Mutations in a nanobody designed against a MoaF-like protein

The starting design was a 126-residue nanobody modelled against a MoaF-like domain-containing protein from Brevibacillus. All structures and binding effects described here were computed, and none was measured.

Target sequence: MHPDFQYVQYSHPLPIYAGRTFRYDYDDGNVFIIHFFDATHRHDEGIAGPHKGFNGYYTFNYVEIDPCVYFMYWLEEVYTVSQVADFNRMLVYTHYTYDEQGVRKSLFHSGTITELY

Starting design: QVQLVESGGGLVQAGGSLRLSCAASGRTSDLGAVGWFRQAQGKEREFVATITRITGFTYYTNSVKGRFTISRDDATNTVYLQMNSLKPEDTAIYYCAALRYRSGYYVNTEDSYDYWGQGTQVTVSS

Folding the sequences together gives this model.
């Protein structure tokens, strides 16, 4: 799936995650199921941890910062989210910020990626 | 706009089984999840199980996990709750509930649900 010459591709091919589903197991006990509908639309579903039962549908932005490594960022109802998804090493790194009673807070967690089929 | 009709409740002995059905009608195309809550006499209504439309992922409260199975039939817009190994503490009015898609919600929180059925009684005798 990882081509030797991705630079011979003209135009913007779909990122490798498009149309695929993944499980993110975070180091804080959160587990999410992420379905990517296409390059910029996702469904995030919390199945364990403090966010168990969460379901969100987001339009997100991305930059491919290395082959199969994506910097993703988007807004949620409460959170501003920045995320690196490394589909070579199957690792995810997520930073998010929010306001709590007028105080800006920052959280980070990281975890592993498993593809679901 | 959406109507939910439960069926399948009744009286059953401990260790027995029942299957509840929830038929959804009306504008069902934008529902994000359909699930079940229950209310025992003198208690608050509590989450039991939900199935999400996009992934089909299932959520269960801990006390029913391994005993109850939620499933759906998209052709008939019907969600089922198969309840096995029933215990007297499962006695309650069981409500079907549905929620509409939106930017963020929790499927295990009563306040997320927009539509409710009238409820069906499940009684488990010892």
């Amino acid at each position: 799936m990882h081509p030797d010459f991705q630079y011979v591709q003209y135009s913007h091919p779909l990122p490798i995650y498009a149309g695929r589903t993944f499980r993110y197991d975070y180091d804080d006990g959160n587990v999410f199921i992420i379905h990517f509908f296409d390059a910029t639309h996702r469904h995030d579903e919390g199945i364990a941890g403090p966010h168990k039962g969460f379901n969100g549908y987001y339009t997100f932005n991305y930059v491919e910062i290395d082959p199969c490594v994506y910097f993703m960022y988007w807004l949620e109802e409460v959170y501003t989210v920045s995320q690196v998804a490394d589909f070579n090493r199957m690792l995810v790194y997520t930073h998010y910020t929010y306001d709590e009673q007028g105080v800006r807070k920052s959280l980070f967690h990281s975890g592993t990626i498993t593809e679901l089929y | 706009q959406v109507q939910l009709v439960e069926s399948g409740g009744g009286l059953v002995q401990a260790g027995g089984s029942l299957r509840l059905s929830c038929a959804a009608s009306g504008r069902t195309s934008d529902l994000g999840a359909v699930g079940w809550f229950r209310q025992a006499q003198g208690k608050e209504r509590e989450f039991v199980a939900t199935i999400t439309r996009i992934t089909g992922f299932t959520y269960y409260t801990n006390s029913v996990k391994g005993r109850f199975t939620i499933s759906r039939d998209d052709a008939t817009n019907t969600v089922y709750l198969q309840m096995n190994s029933l215990k007297p503490e499962d006695t309650a009015i069981y409500y079907c509930a549905a929620l509409r898609y939106r930017s963020g919600y929790y499927v295990n929180t009563e306040d997320s649900y927009d539509y409710w059925g009238q409820g069906t009684q499940v009684t488990v005798s010892s």

Residues are numbered sequentially along each chain, not by an antibody scheme. The nanobody lay against the target's strands through CDR2 and CDR3. In CDR2, T52, T55 and Y59 hydrogen-bonded to target E45, F57 and Y59 covered target E45 and I47, and I54 rested against target F37 and Y57. In CDR3, the backbones of Y105 and V107 paired with those of target N55 and G53. Binder Y101 and Y105 met target Y57, Y106 hydrogen-bonded to target H51, and S103 and G104 bonded to target E77. Each variant was built on, and compared with, the best design so far, called the working design.

Variant 1. The Y59I+Y106R+N108R variant was predicted to be an impaired binder and was set aside. Binder Y59 had bonded to target E45, Y106 had lain against target H51, G53 and F54, and N108 had only grazed target K52 and G53. The variant could not be placed reliably, so its contacts were unknown. Losing the tyrosines or adding positive charge near target K52 may have been responsible.

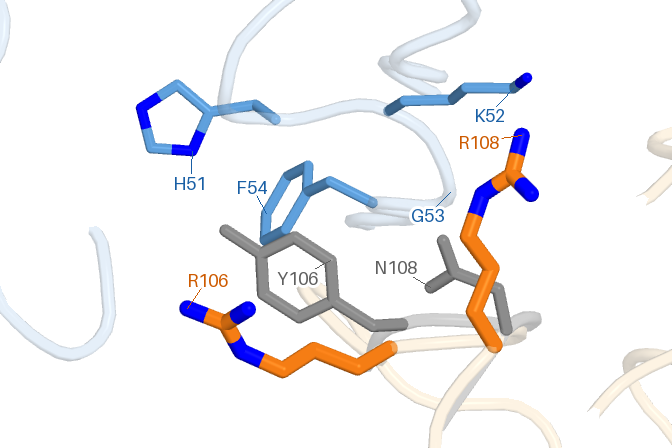
Y106R and N108R, overlaid on the earlier pose near target H51, K52, G53 and F54, with old side chains gray, new ones orange and target residues blue. The close-ups each come from a single predicted structure, whose polar contacts are dashed; the text counts only contacts that most of the models share.

Variant 2. Predicted affinity for Y105R was greatly improved, and this became the working design. The CDR3 tyrosine had contacted target N55 and Y57. Arginine gave up those side-chain contacts, kept the backbone pairing with N55 and formed a salt bridge with target E77. Binder S103 lost its bond to E77 and I54 left target Y57, while T55 settled against target E45. A flexible, positive side chain probably suited this acidic neighbourhood better than a ring.

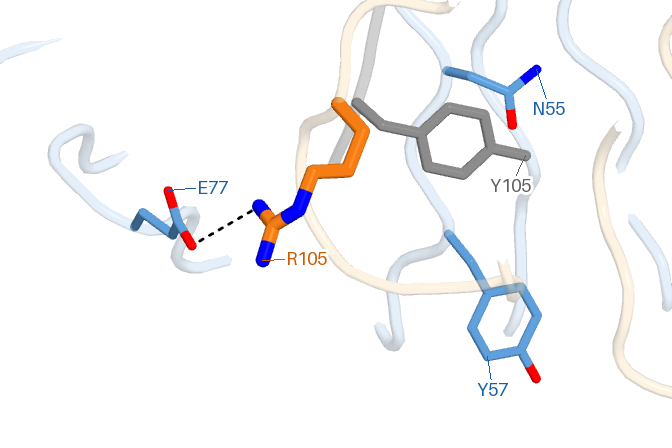
Y105R with target N55, Y57 and E77.

Variant 3. With Y59D, the interface was predicted to bind far worse, and the mutation was dropped. The CDR2 tyrosine had bonded to target E45 and lain against E45, K52 and G53. Aspartate exchanged all of this for a salt bridge with K52, and binder F57 and V107 picked up additional contacts. These gains apparently could not replace a ring that both covered the strand surface and offered a hydroxyl to E45.

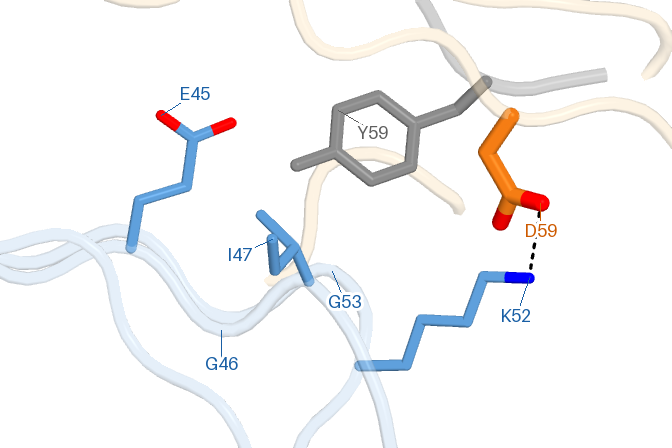
Y59D with target E45, G46, I47, K52 and G53.

Variant 4. The computed verdict on F57R was an impaired binder, and it was not kept. The CDR2 phenylalanine had rested on target I47. Arginine still touched I47 and added a salt bridge with target E45, but binder T52 lost its hydrogen bond and packing there. The arginine may have displaced an existing partner of E45 while covering the hydrophobic I47 less well.

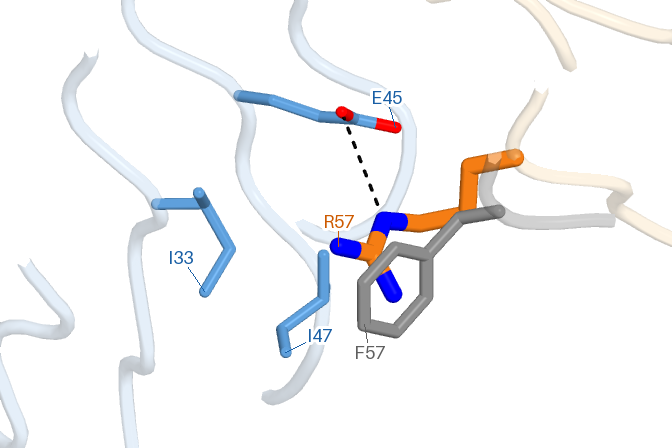
F57R with target I33, E45 and I47.

Variant 5. Y106W severely compromised predicted affinity, so tyrosine stayed. It had hydrogen-bonded to target H51 and fitted against H51, G53 and F54, whereas the tryptophan variant yielded no dependable pose. The larger ring, which lacks a hydroxyl, may have matched this junction of loop and strand poorly.

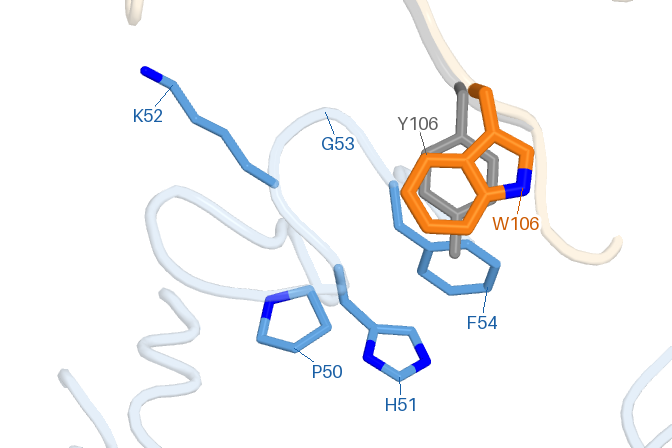
Y106W with target P50, H51, K52, G53 and F54.

Variant 6. For L99Q, the model indicated much weaker binding, and leucine was retained. This CDR3 residue had made no consistent contact with the target, and the variant's placement was uncertain, so contacts did not explain the result. A hydrophobic side chain here may have supported the shape of the loop.

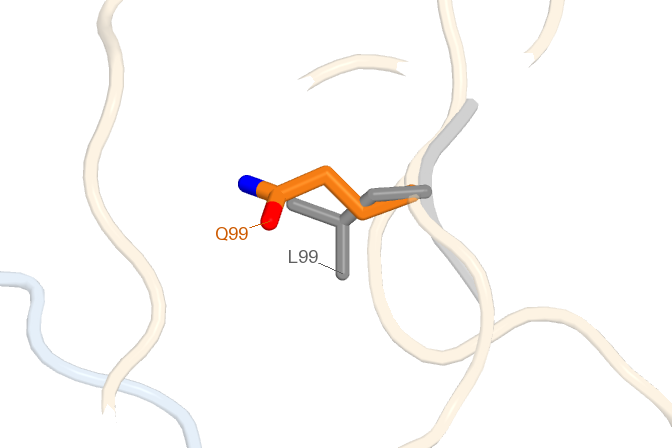
L99Q overlaid on the earlier pose, with no target residue close enough to be drawn.

Variant 7. F57Y+S103E+R105K gave a predicted improved binder and became the working design. In CDR2, the new tyrosine covered target I47 as phenylalanine had. In CDR3, S103 had only brushed target Y57, Y58 and E77, and its replacement put a negative charge close to E77. Binder K105 kept the backbone pairing with target N55 but lacked the salt bridge. These contacts did not account for the gain, and no single mutation could be credited.

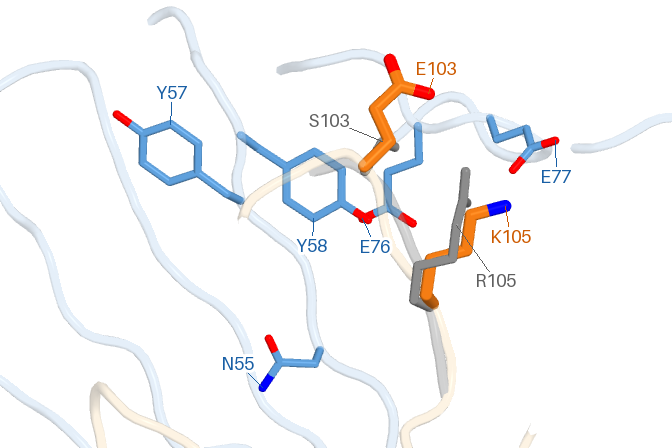
S103E and R105K with target N55, Y57, Y58, E76 and E77.

Variant 8. Predicted affinity for I54Y+V107H was heavily compromised, and neither mutation was kept. Binder I54 had nestled against target H35, F37 and H43, while V107 had lain against target G53 and paired with its backbone. No reliable pose emerged. Both mutations replaced a compact, branched side chain with a ring, and either could have crowded a close fit.

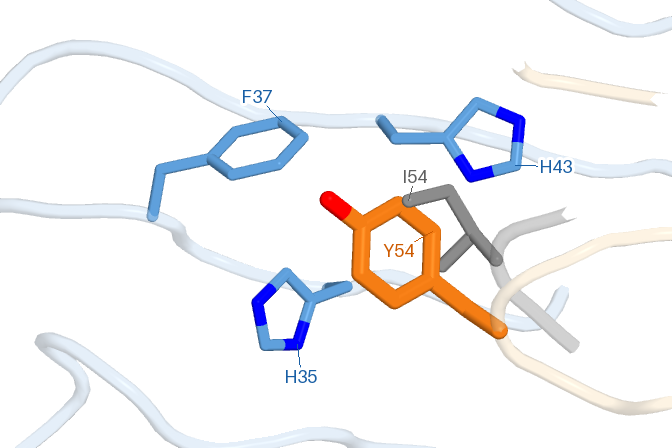
I54Y with target H35, F37 and H43.

Variant 9. The G32K+K105Q interface was expected to bind far worse, and the variant was discarded. In CDR1, G32 had scarcely reached target N55, whereas lysine bonded to its backbone and leaned on target Y57. Binder Q105 kept the backbone pairing with N55. However, binder I54 lost target H35 and F37, and R102 lost its backbone pairing with target Y57. The long lysine may have disturbed the neighbouring loops, although losing the charge at 105 could also have mattered.

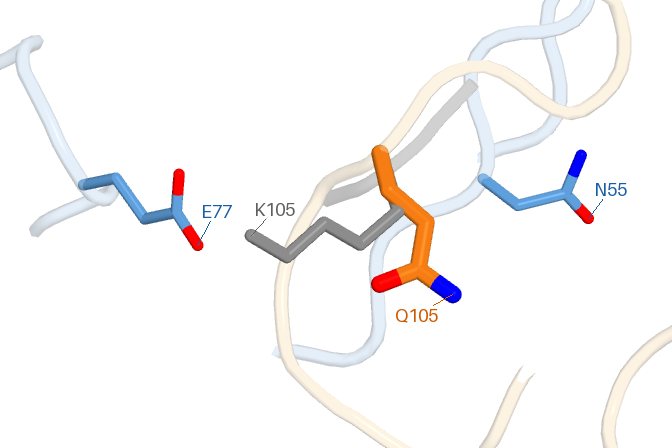
K105Q with target N55 and E77.

Variant 10. Y106W, now made on the newer working design, was again predicted to be a greatly impaired binder and was dropped. This time a pose was obtained, in which tryptophan lay against target H51, K52, G53 and F54 but lacked the tyrosine's hydrogen bond to H51. Wider contact seemed not to compensate for the missing hydroxyl.

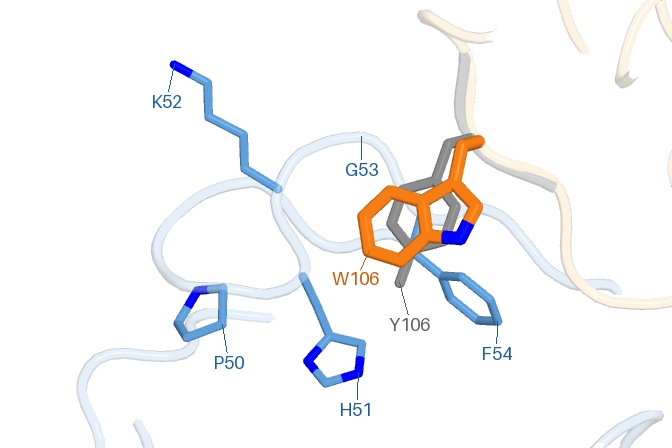
Y106W with target P50, H51, K52, G53 and F54.

Variant 11. Computed affinity for T55I+Y57I+Y59D fell sharply, and the working design stood. Binder T55 had touched target I33 and bonded to E45, binder Y57 had covered target I47, and Y59 had bonded to target E45 and the G46 backbone. The variant had no trustworthy pose. It removed hydroxyl partners of E45, and Y59D alone had already been costly, so the other mutations could not be judged.

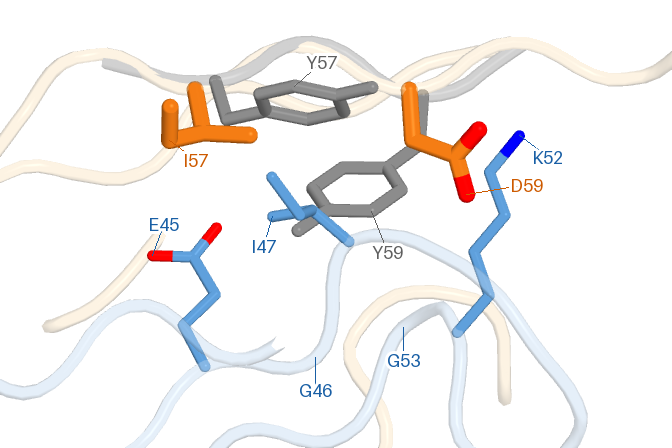
Y59D and Y57I with target E45, G46, I47, K52 and G53.

Variant 12. With Y57T+Y59V+Y101S, modelled binding was far worse, and the mutations were not adopted. The binder's Y57 and Y59 had covered the region around target E45 and I47, and Y101 had rested against target H43. The variant could not be positioned with confidence. The smaller side chains probably left too little surface against the strands, though their individual effects were not separable.

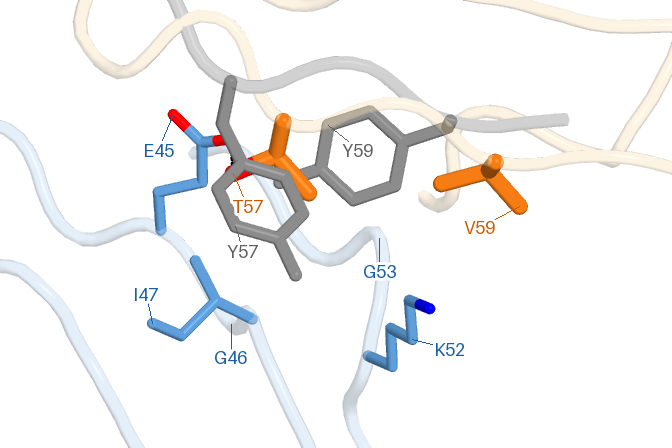
Y59V and Y57T with target E45, G46, I47, K52 and G53.

Variant 13. The predicted verdict on Y101L+R102G was an improved binder, which became the working design. In CDR3, Y101 had contacted target H43, whereas leucine lay against target Y57. Binder G102 preserved the backbone pairing with that same tyrosine, and Y106 lost its contact with target G53. Leucine may have fitted the aromatic surface well, or glycine may have eased the loop's turn, but neither was tested alone.

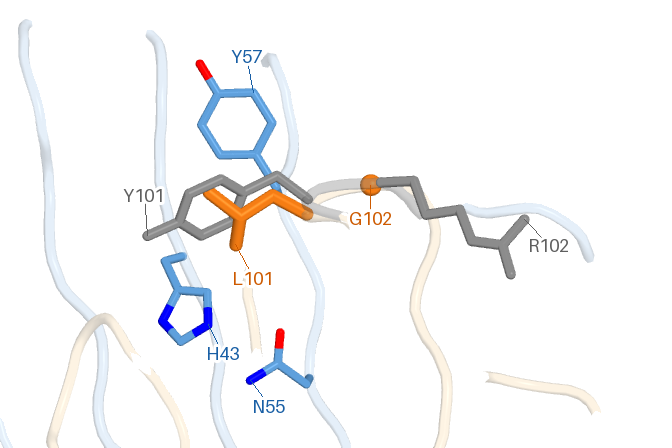
R102G and Y101L with target H43, N55 and Y57.

Variant 14. Predicted affinity for K105R was essentially unaltered, so lysine remained. Both CDR3 residues paired with target N55 through the backbone, and arginine did not regain its earlier salt bridge with target E77. In this setting, either basic side chain appeared to serve.

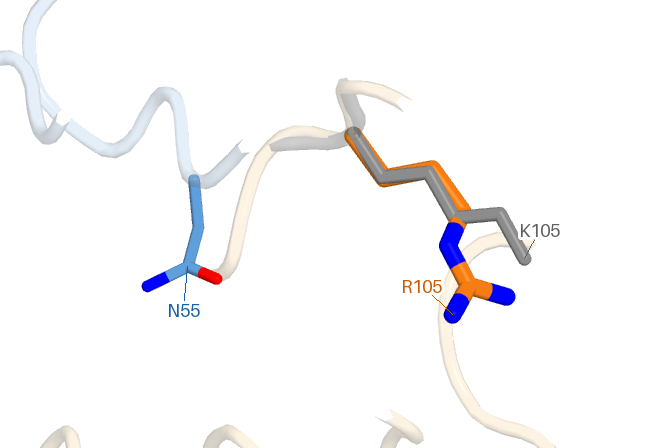
K105R with target N55.

Variant 15. For G32D+K105R+T109D, the interface was predicted to bind about as well as before, and the variant was not carried forward. Binder G32 had been marginally in contact with target N55, whereas aspartate touched and hydrogen-bonded to target H43. Binder position 105 kept its backbone pairing, position 109 still made no lasting contact, and Y106 regained target G53. The added contacts brought no evident net benefit.

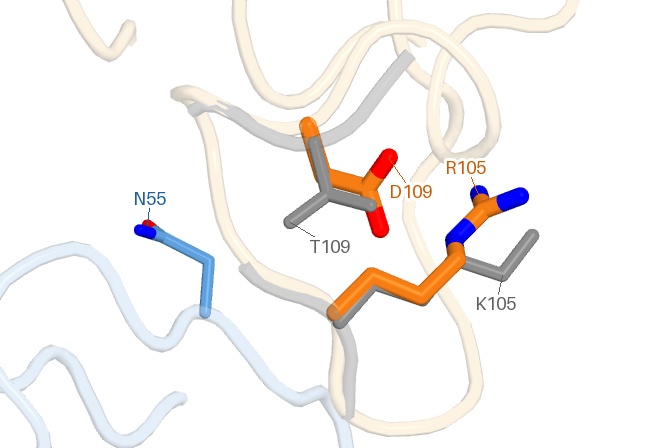
K105R and T109D with target N55.

Variant 16. L99I+L101A+G104A was computed to be a much poorer binder and was set aside. Binder position 99 stayed off the target, A101 still touched target Y57, and I54 gained contact with that residue. Binder G104 had made a backbone hydrogen bond to target Y58, but alanine lost it and lay against target F54. The added methyl may have distorted the loop, although the changes at 99 and 101 could have contributed.

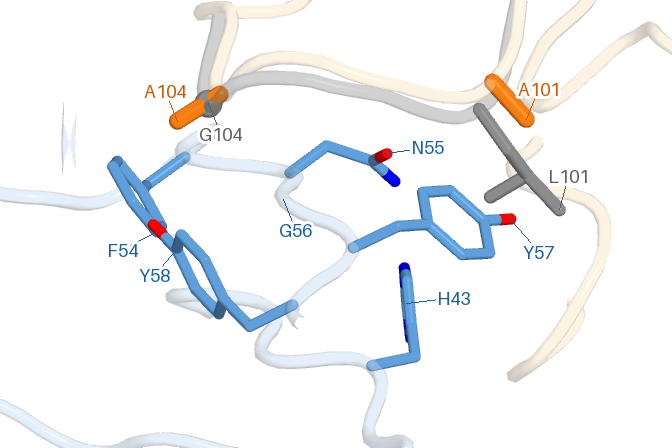
G104A and L101A with target H43, F54, N55, G56, Y57 and Y58.

Variant 17. L99M left predicted affinity about the same, and leucine was kept. The CDR3 leucine had no persistent target contact, and methionine only skimmed target N55. Tolerance of methionine but not glutamine was consistent with a hydrophobic, supporting role.

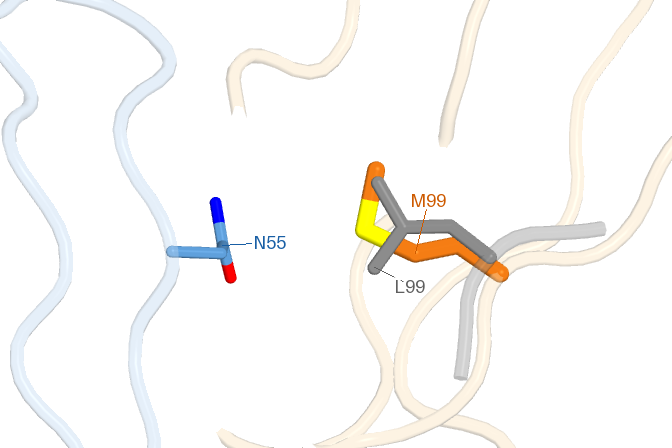
L99M with target N55.

The best design overall was variant 13, which differed from the start by F57Y+Y101L+R102G+S103E+Y105K. It was predicted to bind far better than the starting design, and its interface was modelled with confidence.

Final design: QVQLVESGGGLVQAGGSLRLSCAASGRTSDLGAVGWFRQAQGKEREFVATITRITGYTYYTNSVKGRFTISRDDATNTVYLQMNSLKPEDTAIYYCAALRLGEGKYVNTEDSYDYWGQGTQVTVSS

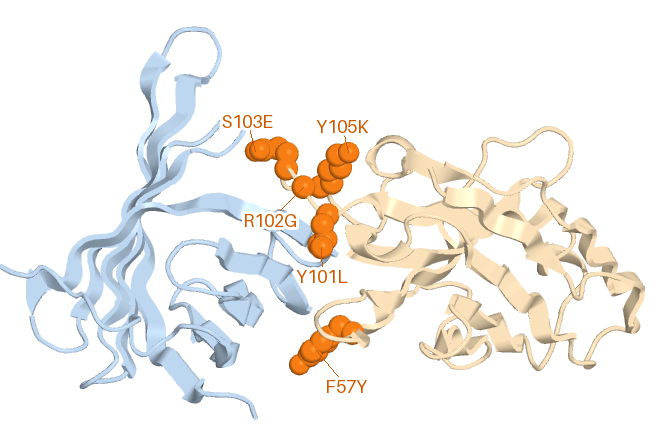
The final complex, with the target pale blue, the binder pale orange and side chains that differ from the start shown as orange spheres.

The predictions favored a binder that held two neighbouring parts of this target. In CDR2, they favored hydroxyl side chains at T52, T55 and Y59 around target E45, an aromatic residue at 57 over target I47, and the compact I54 against target H35, F37 and H43. In CDR3, the backbone of binder residues 102, 104, 105 and 107 bonded along the target strand from G53 to Y58. That loop fared best with lysine or arginine at 105, tyrosine at 106 to reach target H51, and leucine or methionine at 99. L101 with G102 was favored as a pair, and G104 and V107 were best left alone on the evidence of combined mutations.

The predictions argued against replacing binder Y59, enlarging Y106 to tryptophan, putting glutamine at 99, or trading CDR2's aromatic contacts for salt bridges. Charge pairing alone was a poor guide, since the final design placed binder E103 near target E77 and framework K65 near target K52. Preserving the hydrogen bonds to target E45 and H51, along with the backbone pairing, appeared to matter more.